Substitutions in a minibinder against an IclR-type helix-turn-helix protein

The target is an HTH iclR-type domain-containing protein, or possibly one domain of it. The site spans a helical surface, a short strand and neighboring loops.

Target sequence: MNASLSSDVAAPIIRALLDFRTLWTTHDLVTTSGVTAPSVRRVIGQLEREDLVERKAPGVFAVPSWLALLHRWNQDFAFSRNPWLTYWRSRHDLQTLLDRIPGTSVRHAVSGTAAAQRWAPDTPAGPTVIYTPDARSAATLWELVPSRSKTIVLAQPPTELPYTRTRKLESGLRLAAPTQVLSDLLTGAAKSPSAAEPLTHWMLQHELEWRY

The starting minibinder has 70 residues: SEFDREQDALQEELEEIGERGDRAAYERLKRRFEAFARRYGGRSRRRAFWVRDFRRQVRFARRYLRALAQ

Its helix 1 lies against the target's Thr26, Pro38, Arg41 and Gly59, while its helix 3 covers the target's Arg49 and Arg55 through Pro58. Every structure and binding verdict here comes from computation, not experiment. Each design is built on and compared with the best so far, called the parent, and all substitutions are in the binder.

1. F49Q changes a helix 3 phenylalanine that rests against the target's Arg49. This variant is predicted to bind much more tightly and becomes the parent. Glutamine keeps the same contact, so the contacts alone don't explain the gain, though a polar amide may suit this charged neighborhood better than a ring.

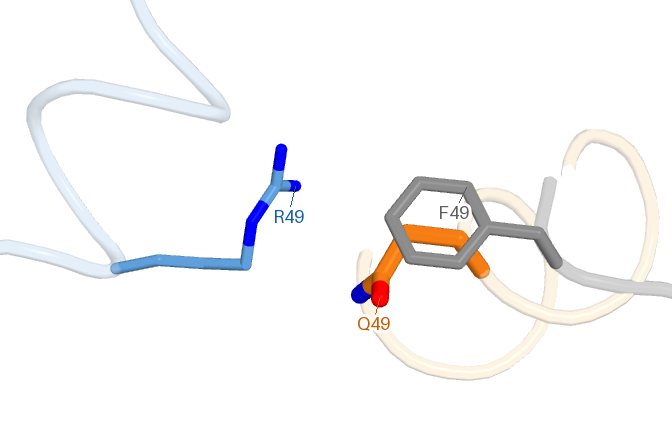
F49Q beside the target's Arg49, with the old side chain gray, the new one orange and target residues blue. In every panel, a dashed line is a polar contact in that particular model; the text counts only contacts that most of the models share.

2. D8E/E12M/A61G alters Asp8 and Glu12 in helix 1 and Ala61 in helix 3. Asp8 touches the target's Pro38, and the other two just graze its Arg41 and Pro58, respectively. Taken together, the substitutions appear to strongly disfavor predicted binding. The complex cannot be modelled reliably. Glycine may weaken the helix, but this design cannot apportion blame.

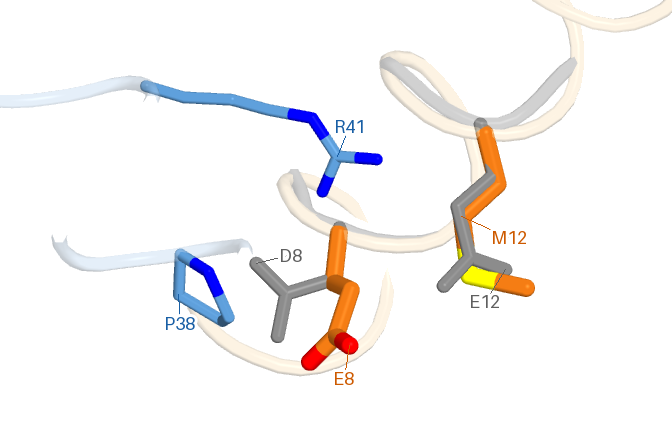
D8E and E12M overlaid on the parent's pose, near the target's Pro38 and Arg41.

3. F60Y adds a hydroxyl to the helix 3 ring lying across the target's Arg55, Lys56 and Ala57. Were the binder to take it on, the expected result would be a loss of binding. Tyrosine keeps those contacts and adds hydrogen bonds to the backbone of the same residues. Perhaps these don't repay the cost of stripping water from the hydroxyl.

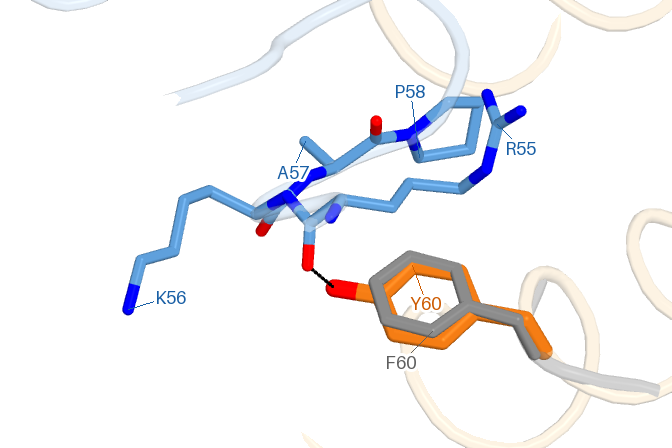
F60Y with the target's Arg55, Lys56, Ala57 and Pro58.

4. D8E, now alone, lengthens the acid touching the target's Pro38 by one methylene. This substitution sharply worsens predicted binding, and no dependable pose emerges. The charge is unchanged, so reach or geometry is the likely problem. It could be enough to account for design 2, although that doesn't clear the other two substitutions.

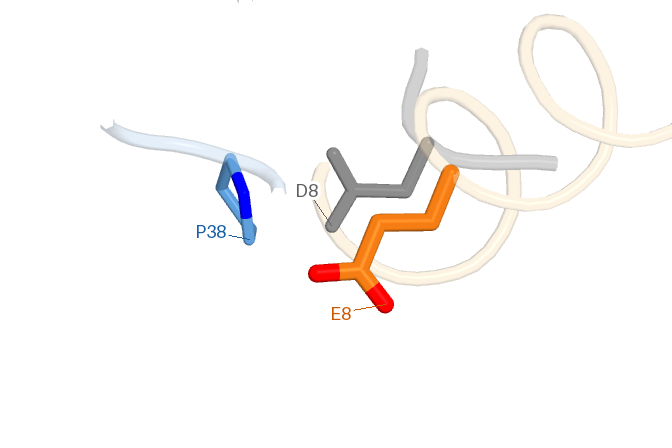
D8E next to the target's Pro38.

5. Q49L replaces the binder's glutamine against the target's Arg49 with a nonpolar residue of similar size. The variant is predicted to bind far less tightly than the parent. Leucine still touches the arginine, as phenylalanine did, which suggests that glutamine's polarity or shape matters more than simply making contact.

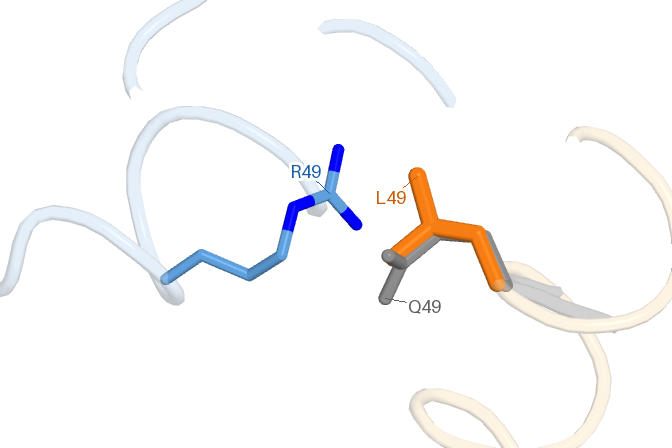
Q49L beside the target's Arg49.

6. Y64M swaps the helix 3 tyrosine covering the target's Ala57 and Pro58 for methionine. On its own, it appears to weigh heavily against binding in the prediction. The binder's placement becomes uncertain. Aromatic rings stack well on proline, and a flexible chain probably cannot supply that flat surface.

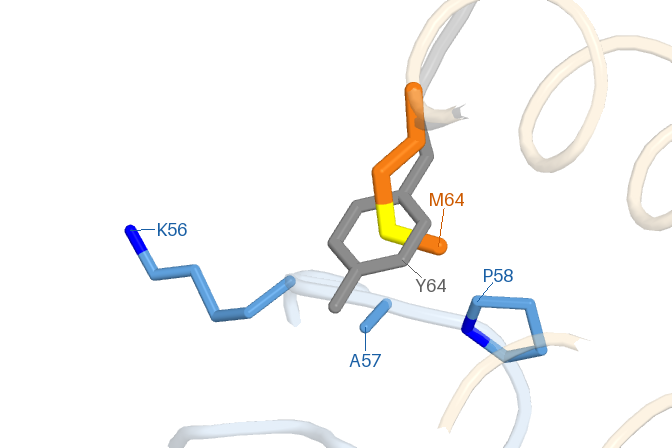
Y64M near the target's Lys56, Ala57 and Pro58.

7. Q49W puts the largest side chain in place of the glutamine touching the target's Arg49. Adopting it would bring a large predicted loss of binding. No trustworthy pose is found. Tryptophan may crowd the site, and like phenylalanine and leucine it is largely nonpolar.

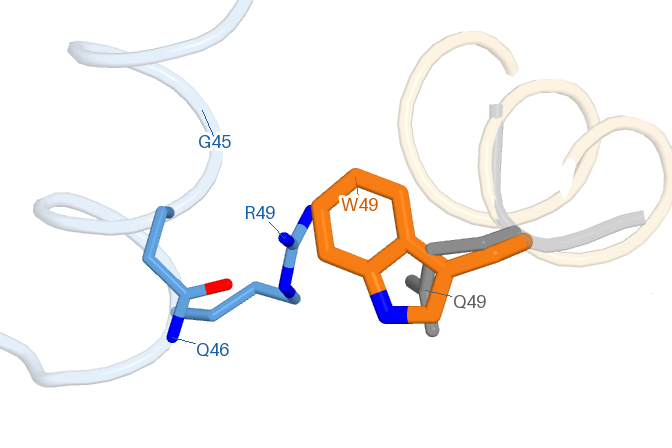
Q49W overlaid on the parent's pose, with the target's Gly45, Gln46 and Arg49.

8. Consider Q11E, which turns a helix 1 amide lying against the target's Arg41 into an acid. It improves predicted binding and is carried forward. Glu11 keeps that contact, with no salt bridge evident at this stage. A plausible reason is general attraction to the arginine-rich surface, gained with almost no change of shape.

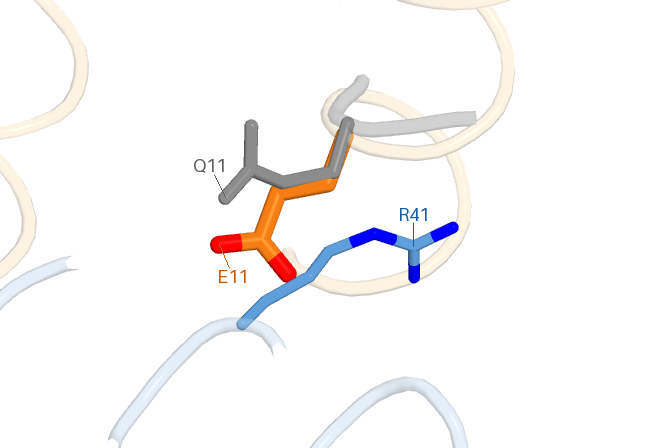
Q11E beside the target's Arg41.

9. L14F/E15R/D53Q spans both contacting helices. In helix 1, Leu14 brushes the target's Pro58, while Glu15 hydrogen-bonds to its Thr26, pairs with its Arg41 and touches its Gly59. In helix 3, Asp53 forms a salt bridge with the target's Arg49. The variant is expected to bind far more weakly and yields no reliable pose. Removing two salt bridges while adding positive charge near arginines is the likely cause, though no substitution is isolated.

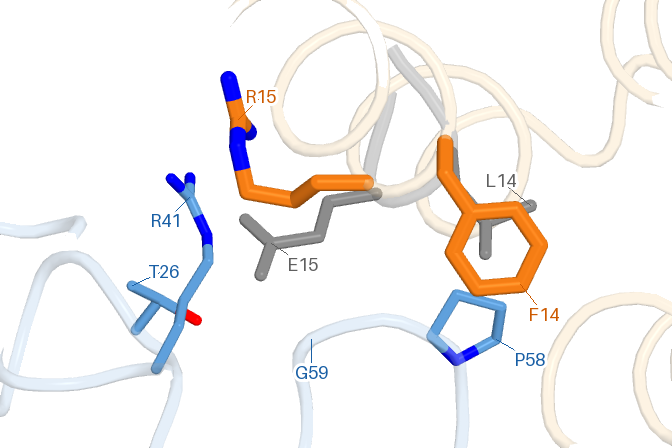
E15R and L14F overlaid on the parent's pose, with the target's Thr26, Arg41, Pro58 and Gly59.

10. Q7L/R46Q/W50D changes Gln7 in helix 1 and Arg46 and Trp50 in helix 3, none of which contacts the target consistently. As a set, they appear to favor predicted binding, and this design becomes the parent. Leu7 now lies against the target's Arg41, while Gln46 and Asp50 meet its Arg42, Asp50 through a salt bridge.

Other binder residues change partners too. Asp4 gains contact with Pro38 and a salt bridge to Arg42, Asp8 leaves Pro38 to pair with Arg41, and Glu15 loses its bonds to Thr26 and Arg41. Better charge matching around Arg42 probably helps, but the credit belongs to the group.

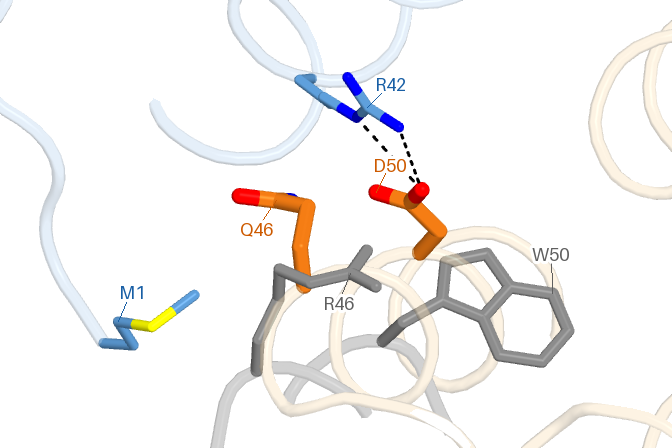
R46Q and W50D with the target's Met1 and Arg42.

11. Q49M replaces the glutamine that now touches both Met1 and Arg49 of the target. With it, the binder would suffer a large loss of predicted binding. The modelled pose is no longer dependable. Methionine is unbranched and about as long as glutamine, so the missing amide looks more important than size.

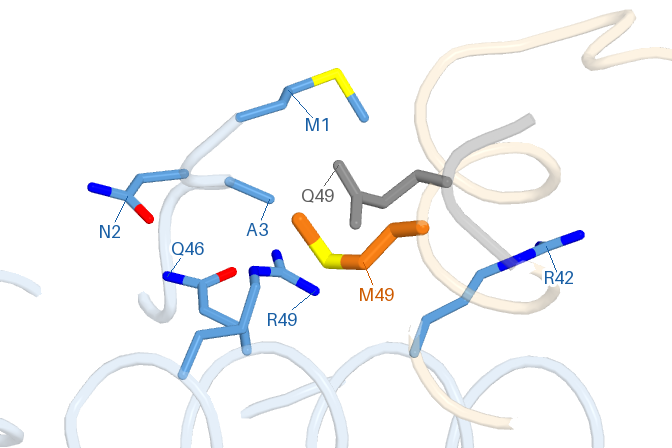
Q49M overlaid on the parent's pose, with nearby target residues including Met1, Arg42, Gln46 and Arg49.

12. Consider D4E/L7R/Q57L. In helix 1, Asp4 contacts the target's Pro38 and Arg42, and Leu7 its Arg41, while Gln57 in helix 3 hydrogen-bonds to its Arg55. The combination greatly worsens predicted binding and leaves the pose unresolved. Arg7 could repel Arg41, Leu57 cannot make the side-chain hydrogen bond, and Glu4 may overreach. Any of these could contribute.

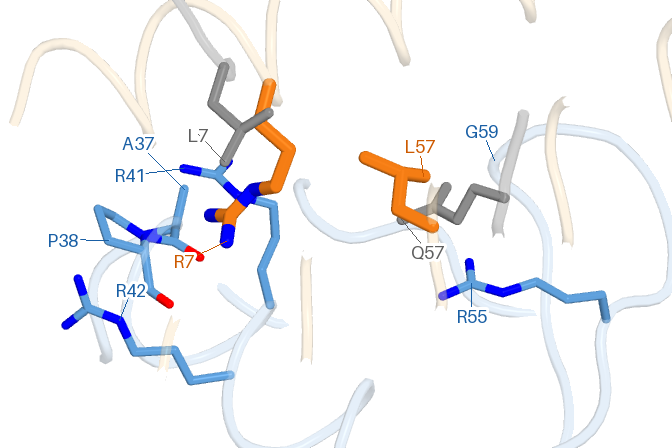
Q57L and L7R overlaid on the parent's pose, with target residues including Pro38, Arg41, Arg42 and Arg55.

13. L14F, alone this time, enlarges the helix 1 leucine that only skims the target's Pro58. The variant is predicted to bind about as tightly as the parent, which is retained. Phenylalanine makes fuller contact with the proline to no evident benefit. This points toward the charge changes as the trouble in design 9, although that had a different parent.

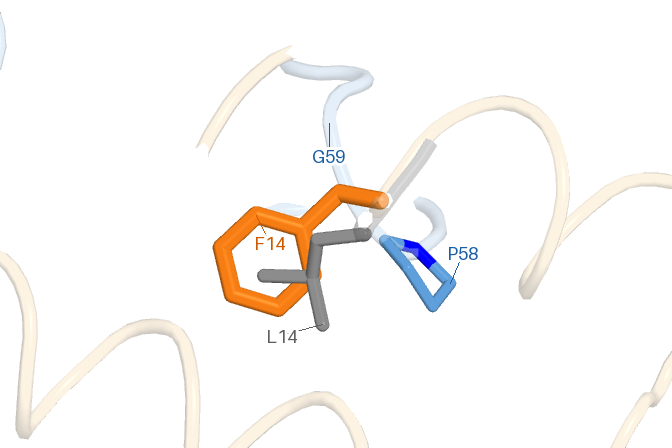
L14F near the target's Pro58 and Gly59.

14. D8G/Q49D/D53T replaces Asp8, paired with the target's Arg41; Gln49, touching its Met1 and Arg49; and Asp53, touching its Gly45 and paired with its Arg49. Together, these appear to strongly disfavor modelled binding. Gly8 and Asp49 make no consistent contact, and Thr53 offers the arginine only a hydrogen bond. The binder's Asp4 and Leu7 also lose their contacts, while Glu15 regains its bonds to Thr26 and Arg41. The lost salt bridges probably matter, but the individual effects can't be separated.

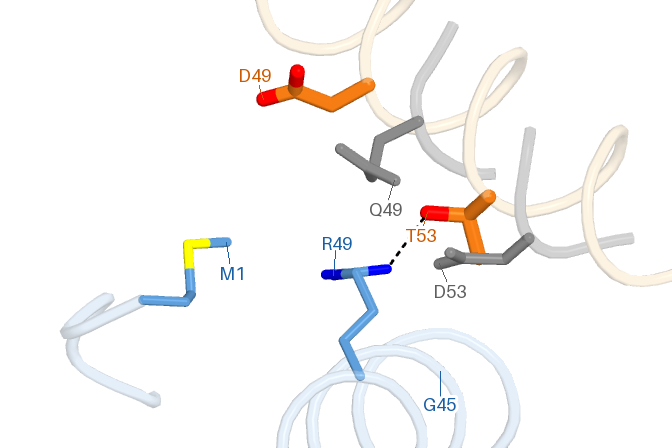
D53T and Q49D with the target's Met1, Gly45 and Arg49.

15. E15V removes an acid that now only rests against the target's Thr25 and Gly59. Were the binder to take it on, predicted binding would be essentially unchanged, so the parent stays. Valine keeps both contacts, and the binder's Leu14 settles against Pro58. The charge seems dispensable here, presumably because Glu15 no longer pairs with Arg41.

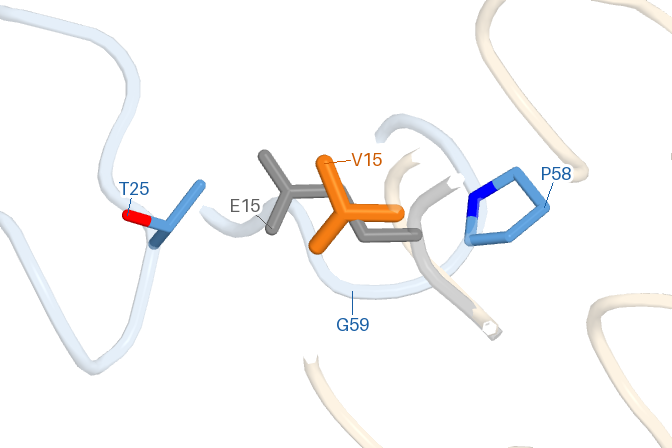
E15V near the target's Thr25, Pro58 and Gly59.

16. Consider Y64R, which replaces the ring over the target's Ala57 and Pro58 with a long, positive side chain. It greatly worsens predicted binding. Arg64 hydrogen-bonds to the backbone of the target's Lys56 but gives up the ring's packing. Elsewhere, the binder's Asp4 loses its salt bridge to Arg42, Glu11 its contact with Thr26, and Arg45 its contact with Met1. As with methionine, the missing aromatic face is the likely problem.

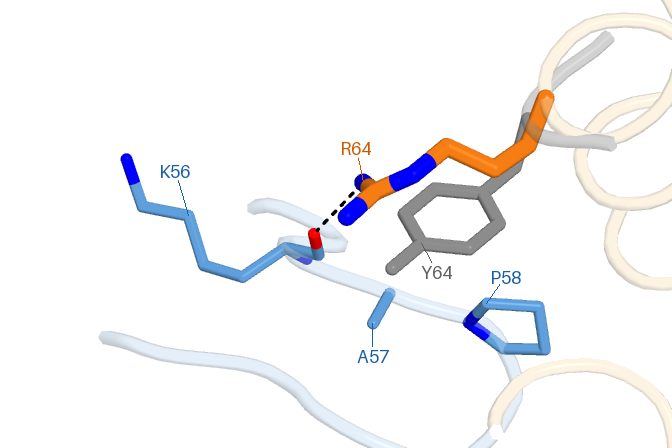
Y64R with the target's Lys56, Ala57 and Pro58.

The best overall is design 10, which carries Q7L/Q11E/R46Q/F49Q/W50D. It has a confidently modelled interface and is predicted to bind far better than the start.

Final sequence: SEFDRELDALEEELEEIGERGDRAAYERLKRRFEAFARRYGGRSRQRAQDVRDFRRQVRFARRYLRALAQ

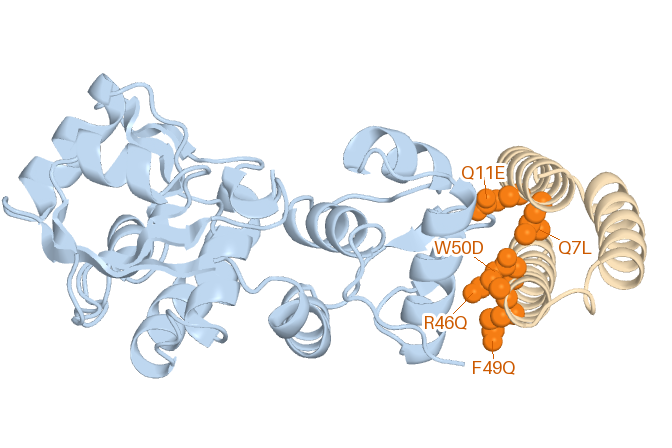
The final complex, with the target pale blue, the binder pale orange and side chains that differ from the start as orange spheres.

The predictions favor a binder that meets the target's arginines with acids. In the final model, Asp8 and Glu11 pair with Arg41, Asp4 and Asp50 with Arg42, and Asp53 with Arg49. Glu11 also hydrogen-bonds to the target's Thr26, and Gln57 to its Arg55, while Leu7 and Gln46 add packing against Arg41 and Arg42. Binder position 49 does best with glutamine among the residues tried. Along the target's strand and Pro58, the predictions favor aromatic rings, with phenylalanine at 60 and tyrosine at 64. Positions 14 and 15 seem more forgiving.

They argue against nonpolar residues at 49, lengthening Asp8, adding a hydroxyl at 60 and replacing the ring at 64 with a flexible chain. Removing paired acids or adding positive charge near the arginines also looks unfavorable, though that evidence comes from combined substitutions.